Interviewer: A lone tryptophan sits among the valines of this site on ribonuclease VapC, from Rhodospirillales.

The target sequence is: MRFTLDTNILVYAVDKDAGERHRQAVDLVQRARGRDCVLTLQSLAELFRTLTSAKLRIEPARAAGLVQQWRDVLPVVAADDLCLTDAMDAVTHHGWSFWDAMIWATAKRHGCRLLLSEDGQAGRTLGGVTIINPFAPGPQPLLEEALGRS

The starting minibinder, 70 residues long, is: MTDREIAEALFRLFLERFPDLTEEEKKRARPGFLFDILLFLIVNQGDASDEEIEEKFEELVREYEEARRQ

A model of the two together, with the target as the first chain:
């Protein structure tokens, strides 16, 4: 089962000041070991912008190094023009934010069954992609199948 | 040395600790070993000392030894 991680999970994993979310994100990525996990190019681009933001203030050269480390750890997939069509349809018909729709469309294009995200779209399935909040309480059978037992 | 080059060098040292592995066993062990080292380096934002890296390496050796016995 293929899945992808939203940008915030990558941020939490390198942000020791994120508290419990840092620990949860590190555990999540460790459980992706040997699983069919891909990253989207857009999530890596958003990661760079977040790391260099006024909030985190990581120097651009260091942030670029962190982005390259993620590229070394997990395979990366990119959007194409079919993703743009799907994303515009999702905005038009489902009211999604555009850049969230682009990540979803990229996940769909590359055969992801799950998109792991804290976002407000959690619980929805569109185009065969289920959005799951990996930090939500309670049993999540699809997430457990993708990651296996902890 | 890049983090990828560090991880590759550590994998070569890992193989020296297990000289009896078949080529198939080496191929199976490689992706997980590289993942574990690279993730360790990410979580430490590249600030891990040589001693910390060695401790992580020995941890991975112990985990592999234990997995082989089962």
């Amino acid at each position: 089962m293929r899945f992808t991680l939203d940008t915030n999970i990558l941020v939490y994993a390198v942000d020791k000041d994120a508290g419990e979310r840092h620990r949860q994100a590190v555990d999540l990525v460790q459980r992706a070991r040997g699983r069919d996990c891909v990253l989207t190019l857009q999530s890596l681009a958003e990661l760079f912008r977040t790391l260099t933001s006024a909030k985190l203030r990581i120097e651009p050269a260091r942030a670029a190094g962190l982005v390259q480390q993620w590229r070394d750890v997990l395979p990366v997939v990119a959007a194409d023009d079919l993703c743009l069509t799907d994303a515009m349809d999702a905005v038009t018909h489902h009211g999604w934010s555009f850049w969230d729709a682009m990540i979803w469309a990229t996940a769909k294009r590359h055969g992801c069954r799950l998109l792991l995200s804290e976002d407000g779209q959690a619980g929805r399935t569109l185009g065969g992609v289920t959005i799951i909040n990996p930090f939500a309480p309670g049993p999540q059978p699809l997430l457990e199948e993708a990651l296996g037992r902890s | 040395m890049t983090d990828r080059e560090i991880a590759e060098a550590l994998f070569r040292l890992f193989l020296e600790r297990f000289p009896d592995l078949t080529e198939e066993e080496k191929k199976r062990a490689r992706p997980g070993f590289l993942f574990d080292i690279l993730l360790f380096l990410i979580v430490n934002q590249g600030d891990a000392s040589d001693e910390e890296i060695e401790e992580k390496f020995e941890e991975l050796v112990r985990e592999y030894e234990e997995a082989r016995r089962q």

Designer: That is the target's Trp70. Every structure here, and every gain, loss or tie, is computed rather than measured. Each mutant alters the baseline, the best binder so far, and the partners we name for a mutated residue belong to the target.

Interviewer: The binder's Asn44, in helix 2, grazes Lys16, and its loop residue Asp47 forms a salt bridge with Arg62. Does glutamine in place of Asn44, with tryptophan in place of Asp47, push affinity up or down?

Designer: Down, by prediction, with no reliable binding pose. Losing the salt bridge may contribute.

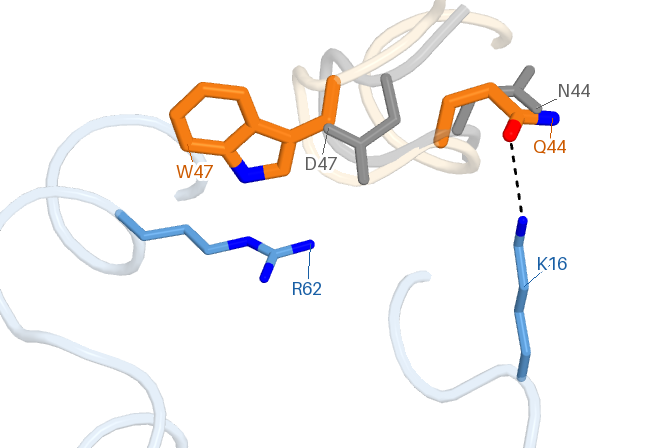
Glutamine in place of Asn44 and tryptophan in place of Asp47, near target Lys16 and Arg62, with old side chains gray, new ones orange and target residues blue. The close-ups each come from a single predicted structure, whose polar contacts are dashed; the text goes by what most predictions agree on, which may be fewer bonds.

Interviewer: Leu38, in helix 2, brushes Asp72 and Val73. Would valine in its place, again with glutamine in place of Asn44, make the binder better?

Designer: Probably not; it looks worse. Its placement is uncertain, and such faint original contacts don't explain the drop.

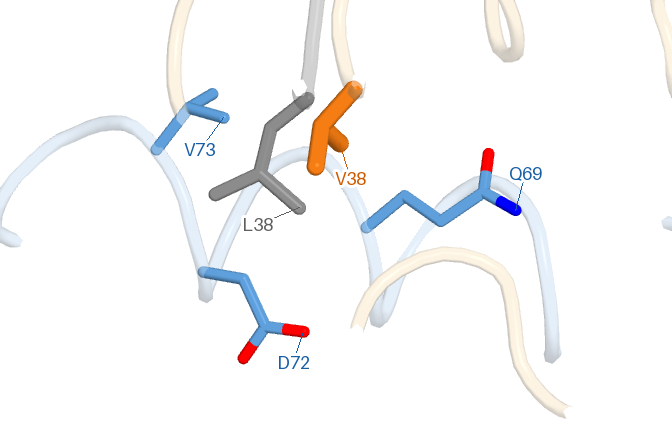
Valine in place of Leu38, near target Gln69, Asp72 and Val73.

Interviewer: On the same helix, Leu39 rests against Val29 and Gln30, and Ile42 against Gln69, Trp70 and Val73. How does glutamate in place of Leu39, with valine in place of Ile42, fare?

Designer: Far worse in the prediction, with no dependable pose. I suspect the cost of putting a charge against a largely hydrophobic surface.

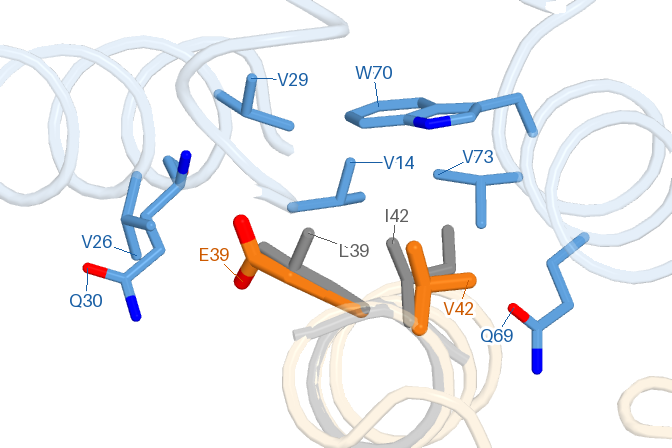
Glutamate in place of Leu39 and valine in place of Ile42, overlaid on the baseline pose near target Val29, Gln30 and Trp70.

Interviewer: Also in helix 2, Phe35 contacts Val29, Arg33 and Val73, while Asp36 pairs with Arg33's charge. Which way does affinity go with isoleucine in place of Phe35 and glutamine in place of Asp36?

Designer: Sharply down, as computed, and no clear pose emerges. A broad aromatic face and a salt bridge vanish together, so either could matter.

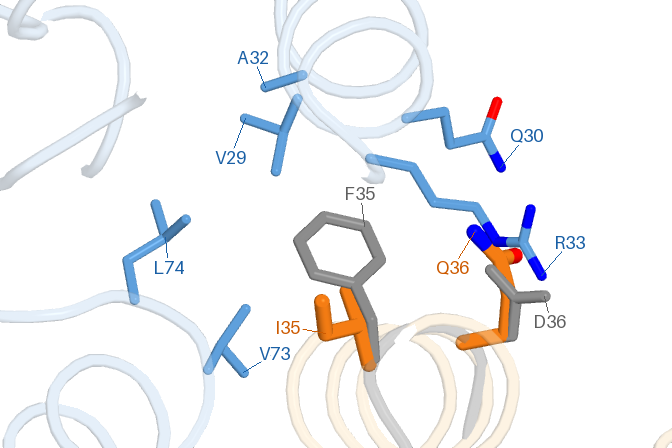
Isoleucine in place of Phe35 and glutamine in place of Asp36, overlaid on the baseline pose near target Val29, Arg33 and Val73.

Interviewer: The backbone of Gly32, in helix 2, hydrogen-bonds to Arg33. Would glutamine in place of both Gly32 and the salt-bridging Asp36 help?

Designer: Probably not; it looks worse and cannot be placed with confidence. Neutral glutamine may be a poor substitute for an acid beside arginine.

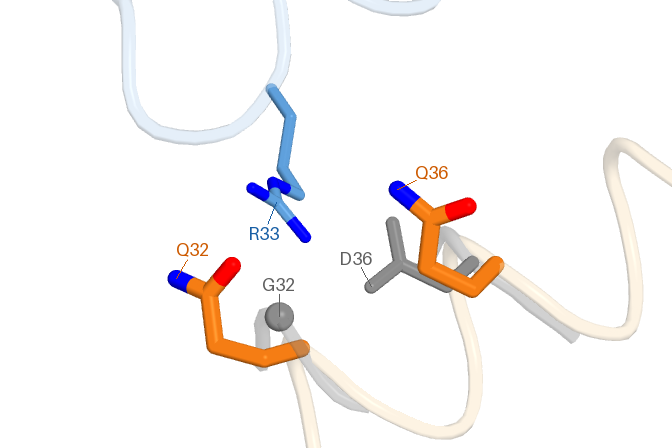
Glutamine in place of both Gly32 and Asp36, near target Arg33.

Interviewer: How does glutamate in place of Asp36, Arg33's partner, fare with alanine in place of Ile42, which leans on Trp70?

Designer: It is predicted to fare worse, again without a settled pose. Glutamate keeps the charge but changes the reach, and alanine may leave the target's tryptophan poorly covered.

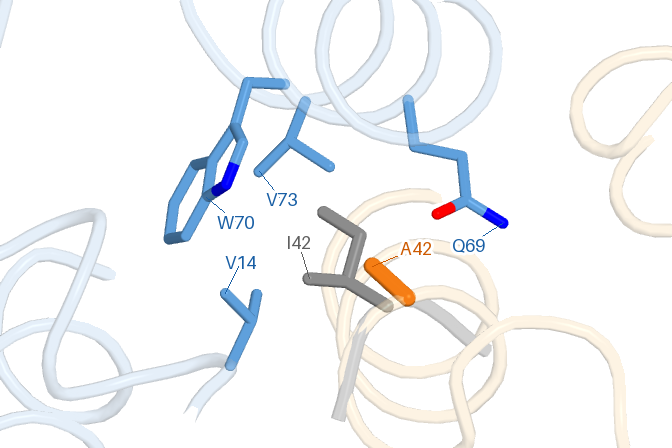
Alanine in place of Ile42, overlaid on the baseline pose near target Gln69, Trp70 and Val73.

Interviewer: Asp3, in helix 1, hydrogen-bonds to Gln69. The loop's Gln45 bonds to Arg62 and Val14's backbone, and touches Leu66. Do tyrosine in place of Asp3 and tryptophan in place of Gln45 raise or lower affinity?

Designer: They raise predicted affinity greatly, and this becomes the baseline. Tyr3 lies against Gln69. Trp45 keeps the bond to Val14 while nestling among Val14, Leu51, Ile58, Arg62 and Leu66. Its indole plausibly fills a hydrophobic pocket while still donating a hydrogen bond. Elsewhere, binder Leu39 reaches target Trp70, and binder Gly32 loses its bond.

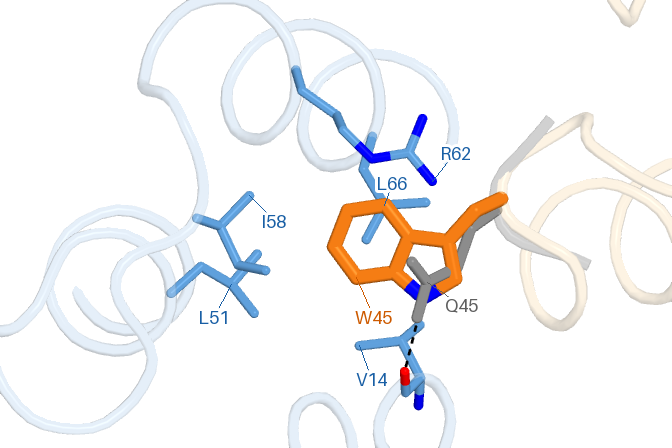
Tryptophan in place of Gln45, among target Val14, Leu51, Ile58, Arg62 and Leu66.

Interviewer: Would threonine in place of Tyr3, beside Gln69, and glutamine in place of Trp45, in that pocket, improve things?

Designer: Probably not; it looks worse. Thr3 hydrogen-bonds to Gln69, and Gln45 to Val14 and Arg62, but contact with Leu51 and Ile58 disappears. The added polar bonds seem not to repay the lost packing.

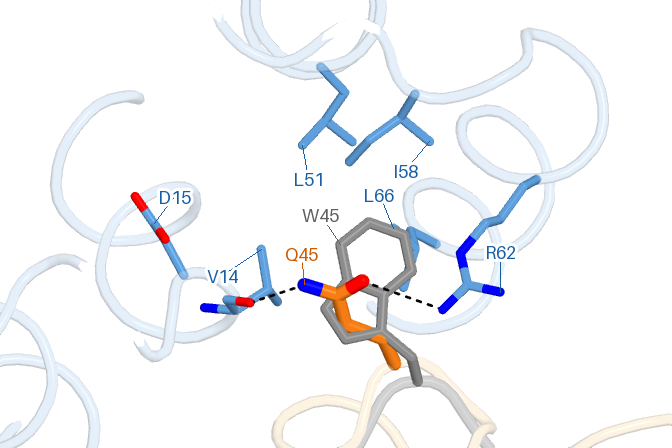
Glutamine in place of Trp45, near target Val14, Arg62 and Leu66.

Interviewer: Leu38 now rests on Asp72. How does glutamate in its place fare, with phenylalanine in place of the pocket-filling Trp45?

Designer: Far worse, as modelled, with no trustworthy pose. Glutamate may repel Asp72, and phenylalanine lacks the indole's size and hydrogen-bond donor.

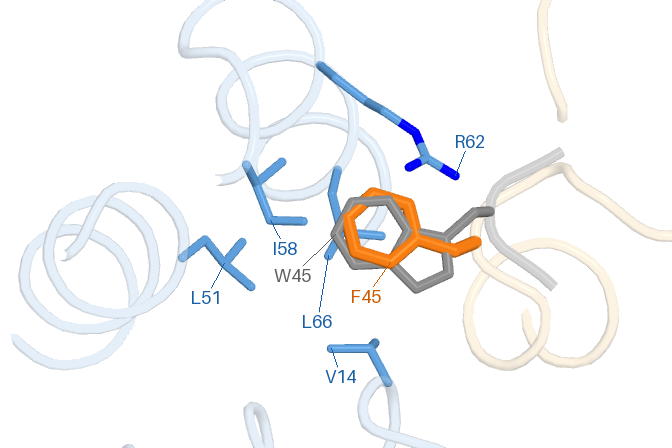
Phenylalanine in place of Trp45, near target Val14, Leu51 and Ile58.

Interviewer: Gly32 now only skims Arg33, and Leu39 touches Val29, Gln30 and Trp70. Where do leucine in place of Gly32 and phenylalanine in place of Leu39 send affinity?

Designer: Up, by prediction, and both join the baseline. Leu32 lies along Arg33, Phe39 meets Ala13, Val26, Val29 and Trp70, and binder Asp36 gains a hydrogen bond to target Gln30. Both larger side chains probably bury more nonpolar surface, though I can't divide the credit.

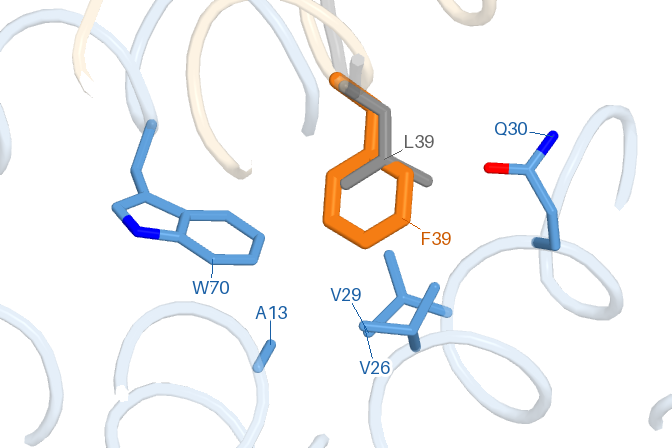
Phenylalanine in place of Leu39, among target Ala13, Val26, Val29 and Trp70.

Interviewer: With Tyr3 on Gln69 and Leu38 on Asp72, would asparagine in place of Tyr3 and isoleucine in place of Leu38 be better?

Designer: Probably not; the mutant looks worse. Asn3 adds a hydrogen bond to Gln69 and Ile38 adds contact with Val73, so the contacts don't explain it.

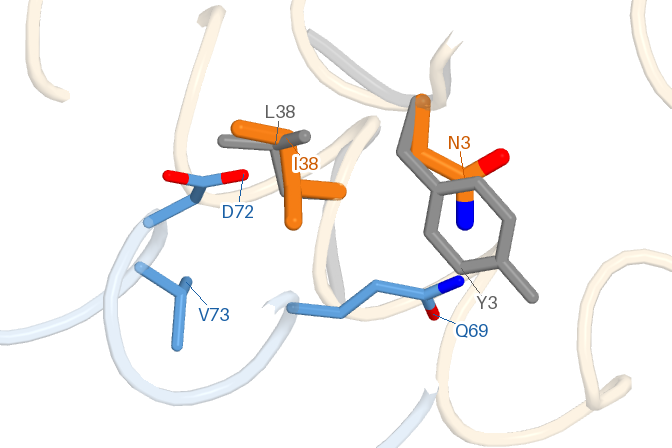
Asparagine in place of Tyr3 and isoleucine in place of Leu38, near target Gln69, Asp72 and Val73.

Interviewer: Val43, in helix 2, touches Val26, while Asn44 has no consistent partner. How do aspartate in place of Val43 and tyrosine in place of Asn44 fare?

Designer: Far worse, the predictions say. Asp43 leaves Val26 and bonds through its backbone to Lys16, Tyr44 finds no lasting contact, and binder Phe39 loses target Ala13. An acid may be unwelcome at this hydrophobic edge.

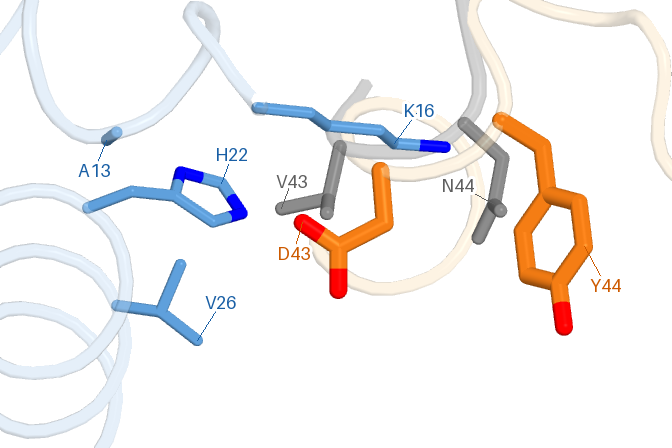
Aspartate in place of Val43 and tyrosine in place of Asn44, near target Ala13, Lys16 and Val26.

Interviewer: Does affinity rise or fall with glutamine in place of the unpartnered Asn44 and tyrosine in place of Trp45, which bonds to Val14?

Designer: It is expected to fall steeply. Gln44 just brushes Lys16. Tyr45 stays in the pocket but misses Leu51 and the Val14 bond, and binder Asp36 loses its bond to target Gln30. An aromatic ring alone may not suffice.

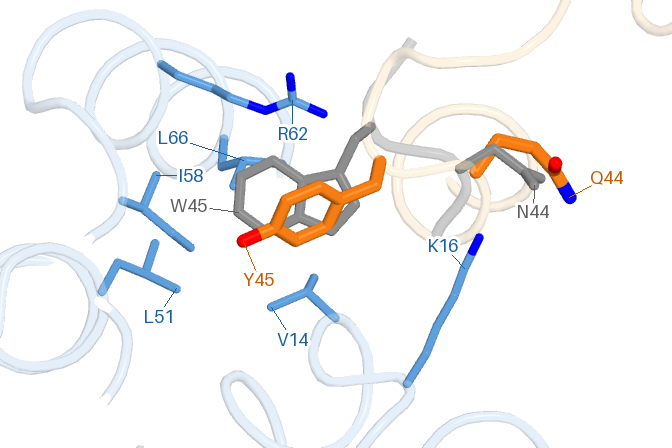
Glutamine in place of Asn44 and tyrosine in place of Trp45, near target Val14, Lys16 and Leu51.

Interviewer: Phe35 sits against Val29, Arg33, Val73 and Leu74, and Leu38 against Asp72. Would tyrosine in place of Phe35 and arginine in place of Leu38 help?

Designer: Probably not; it looks about unchanged, so the baseline stays. Both keep their packing, and Tyr35 and Arg38 hydrogen-bond to the backbones of Val29 and Asp72, respectively. Shedding water, or losing binder Asp36's bond to target Gln30, may offset that.

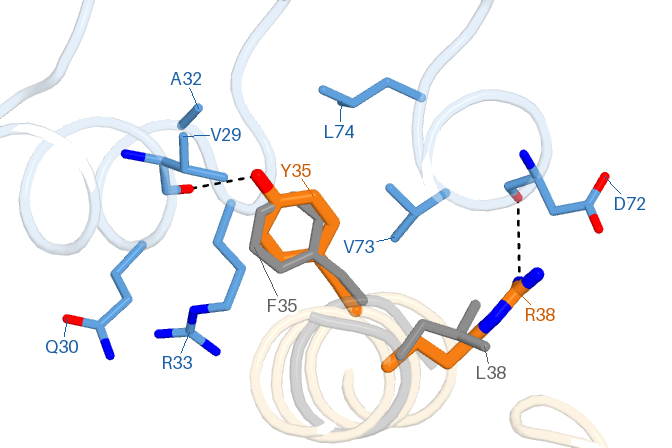
Tyrosine in place of Phe35 and arginine in place of Leu38, near target Val29, Arg33 and Asp72.

Interviewer: Tyr3 contacts Gln69, and Ile42 contacts Leu66, Gln69, Trp70 and Val73. How do methionine in place of Tyr3 and valine in place of Ile42 fare?

Designer: Better, as computed, and both are carried forward. Met3 keeps Gln69, and Val42 keeps all but Leu66, so the contacts leave the gain unexplained. It does suggest that glutamate at 39 is the larger problem in the earlier Val42 mutant.

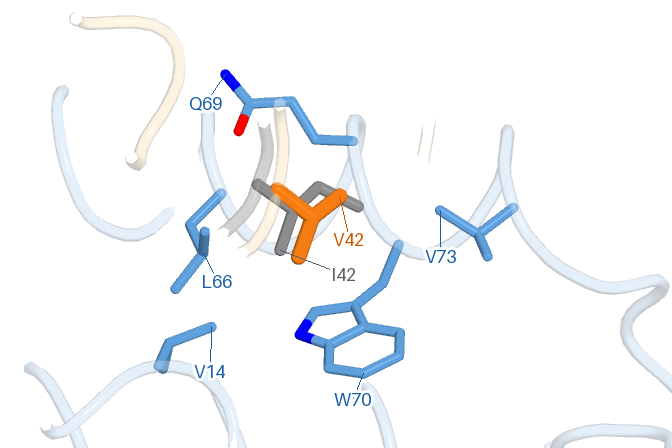
Valine in place of Ile42, near target Leu66, Gln69, Trp70 and Val73.

Interviewer: Leu32 leans on Arg33, and Val43 lightly touches Ala13, Val14, Lys16, His22 and Val26. Do isoleucine in place of Leu32 and glutamate in place of Val43 push affinity up or down?

Designer: Far down, by prediction, leaving no convincing pose. That echoes aspartate at 43, although beta-branched isoleucine might also suit the helix less well.

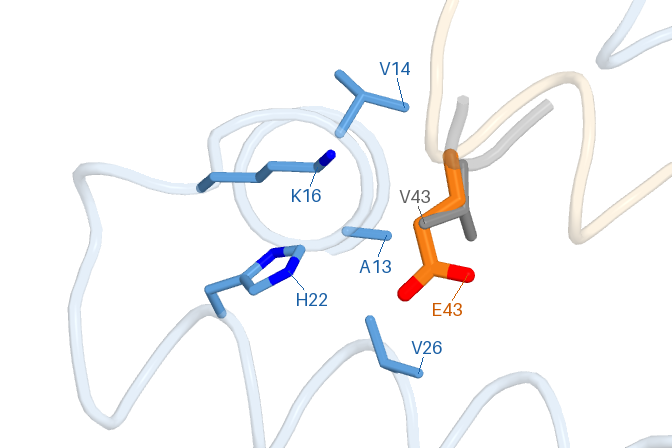
Glutamate in place of Val43, near target Ala13, Lys16, His22 and Val26.

Interviewer: Asp36 engages Gln30 and Arg33, and Trp45 fills its pocket. Would serine in place of Asp36 and glutamine in place of Trp45 improve the binder?

Designer: Probably not; it looks far worse. Ser36 hydrogen-bonds to Arg33, and Gln45 to Val14 and Arg62. Those bonds apparently cannot replace a salt bridge and a buried ring.

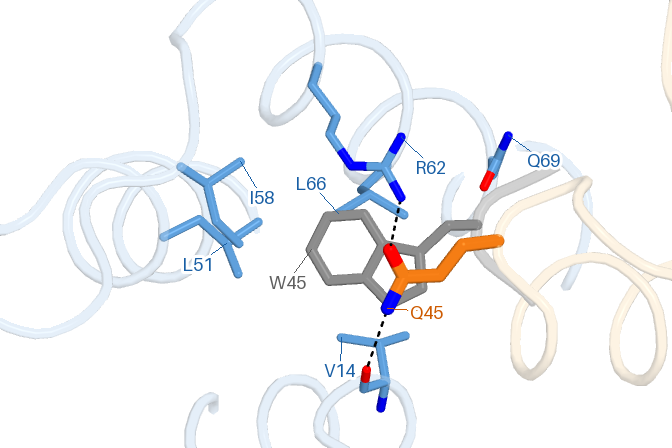
Glutamine in place of Trp45, near target Val14, Leu51, Ile58 and Arg62.

Interviewer: How does that same glutamine in place of Trp45 fare with glycine in place of Leu38, which contacts Asp72?

Designer: Far worse, as modelled. Gly38 only grazes Val73, Gln45 misses Leu51 and Ile58, and binder Asn44 loses a bond it makes to target Lys16 in the baseline. The pocket is probably underfilled, and glycine may loosen the helix.

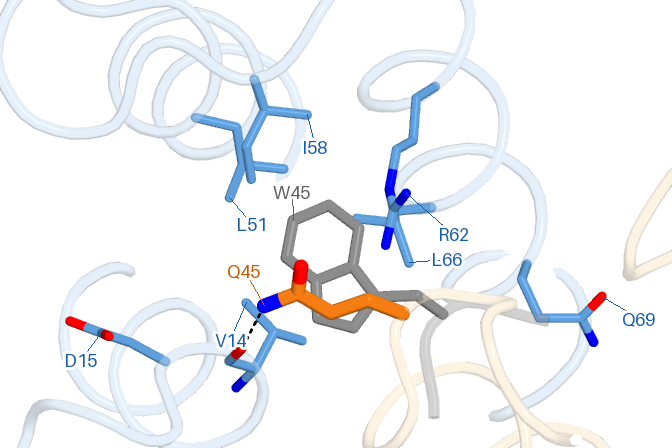
Glutamine in place of Trp45, near target Val14, Ile58, Arg62 and Leu66.

Interviewer: Which design comes out best overall?

Designer: The one carrying Met3, Leu32, Phe39, Val42 and Trp45. It is predicted to be far better than the start, with a confidently modelled interface.

Its sequence is: MTMREIAEALFRLFLERFPDLTEEEKKRARPLFLFDILFFLVVNWGDASDEEIEEKFEELVREYEEARRQ

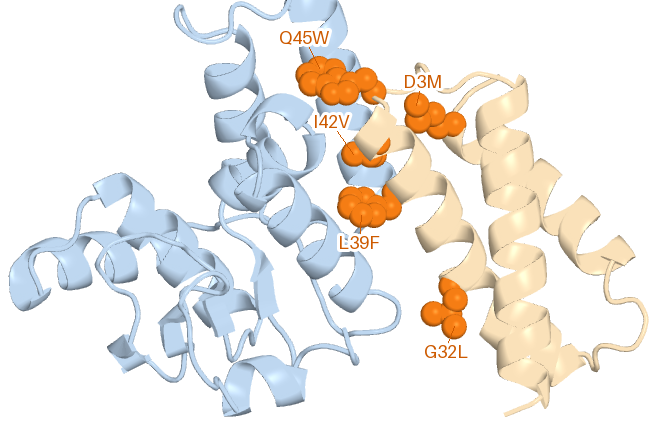
The final complex, with the target pale blue, the binder pale orange and side chains that differ from the start as orange spheres.

Interviewer: So what does this target want from a binder?

Designer: The mutations come in pairs, so single-position preferences are inferences. The predictions favor tryptophan at binder position 45, filling the target's Leu51 and Ile58 pocket while bonding to Val14's backbone. Along helix 2, they favor aromatics at 35 and 39 and a branched hydrophobic residue at 42, covering target Val29, Trp70 and Val73. Leucine at 32 and aspartate at 36 suit target Arg33, aspartate at 47 pairs with target Arg62, and methionine at 3 fits against target Gln69.

They disfavor acids at binder positions 38, 39 and 43, cutting back to glycine at 38 or alanine at 42, and trading the tryptophan at 45 for glutamine or a smaller ring.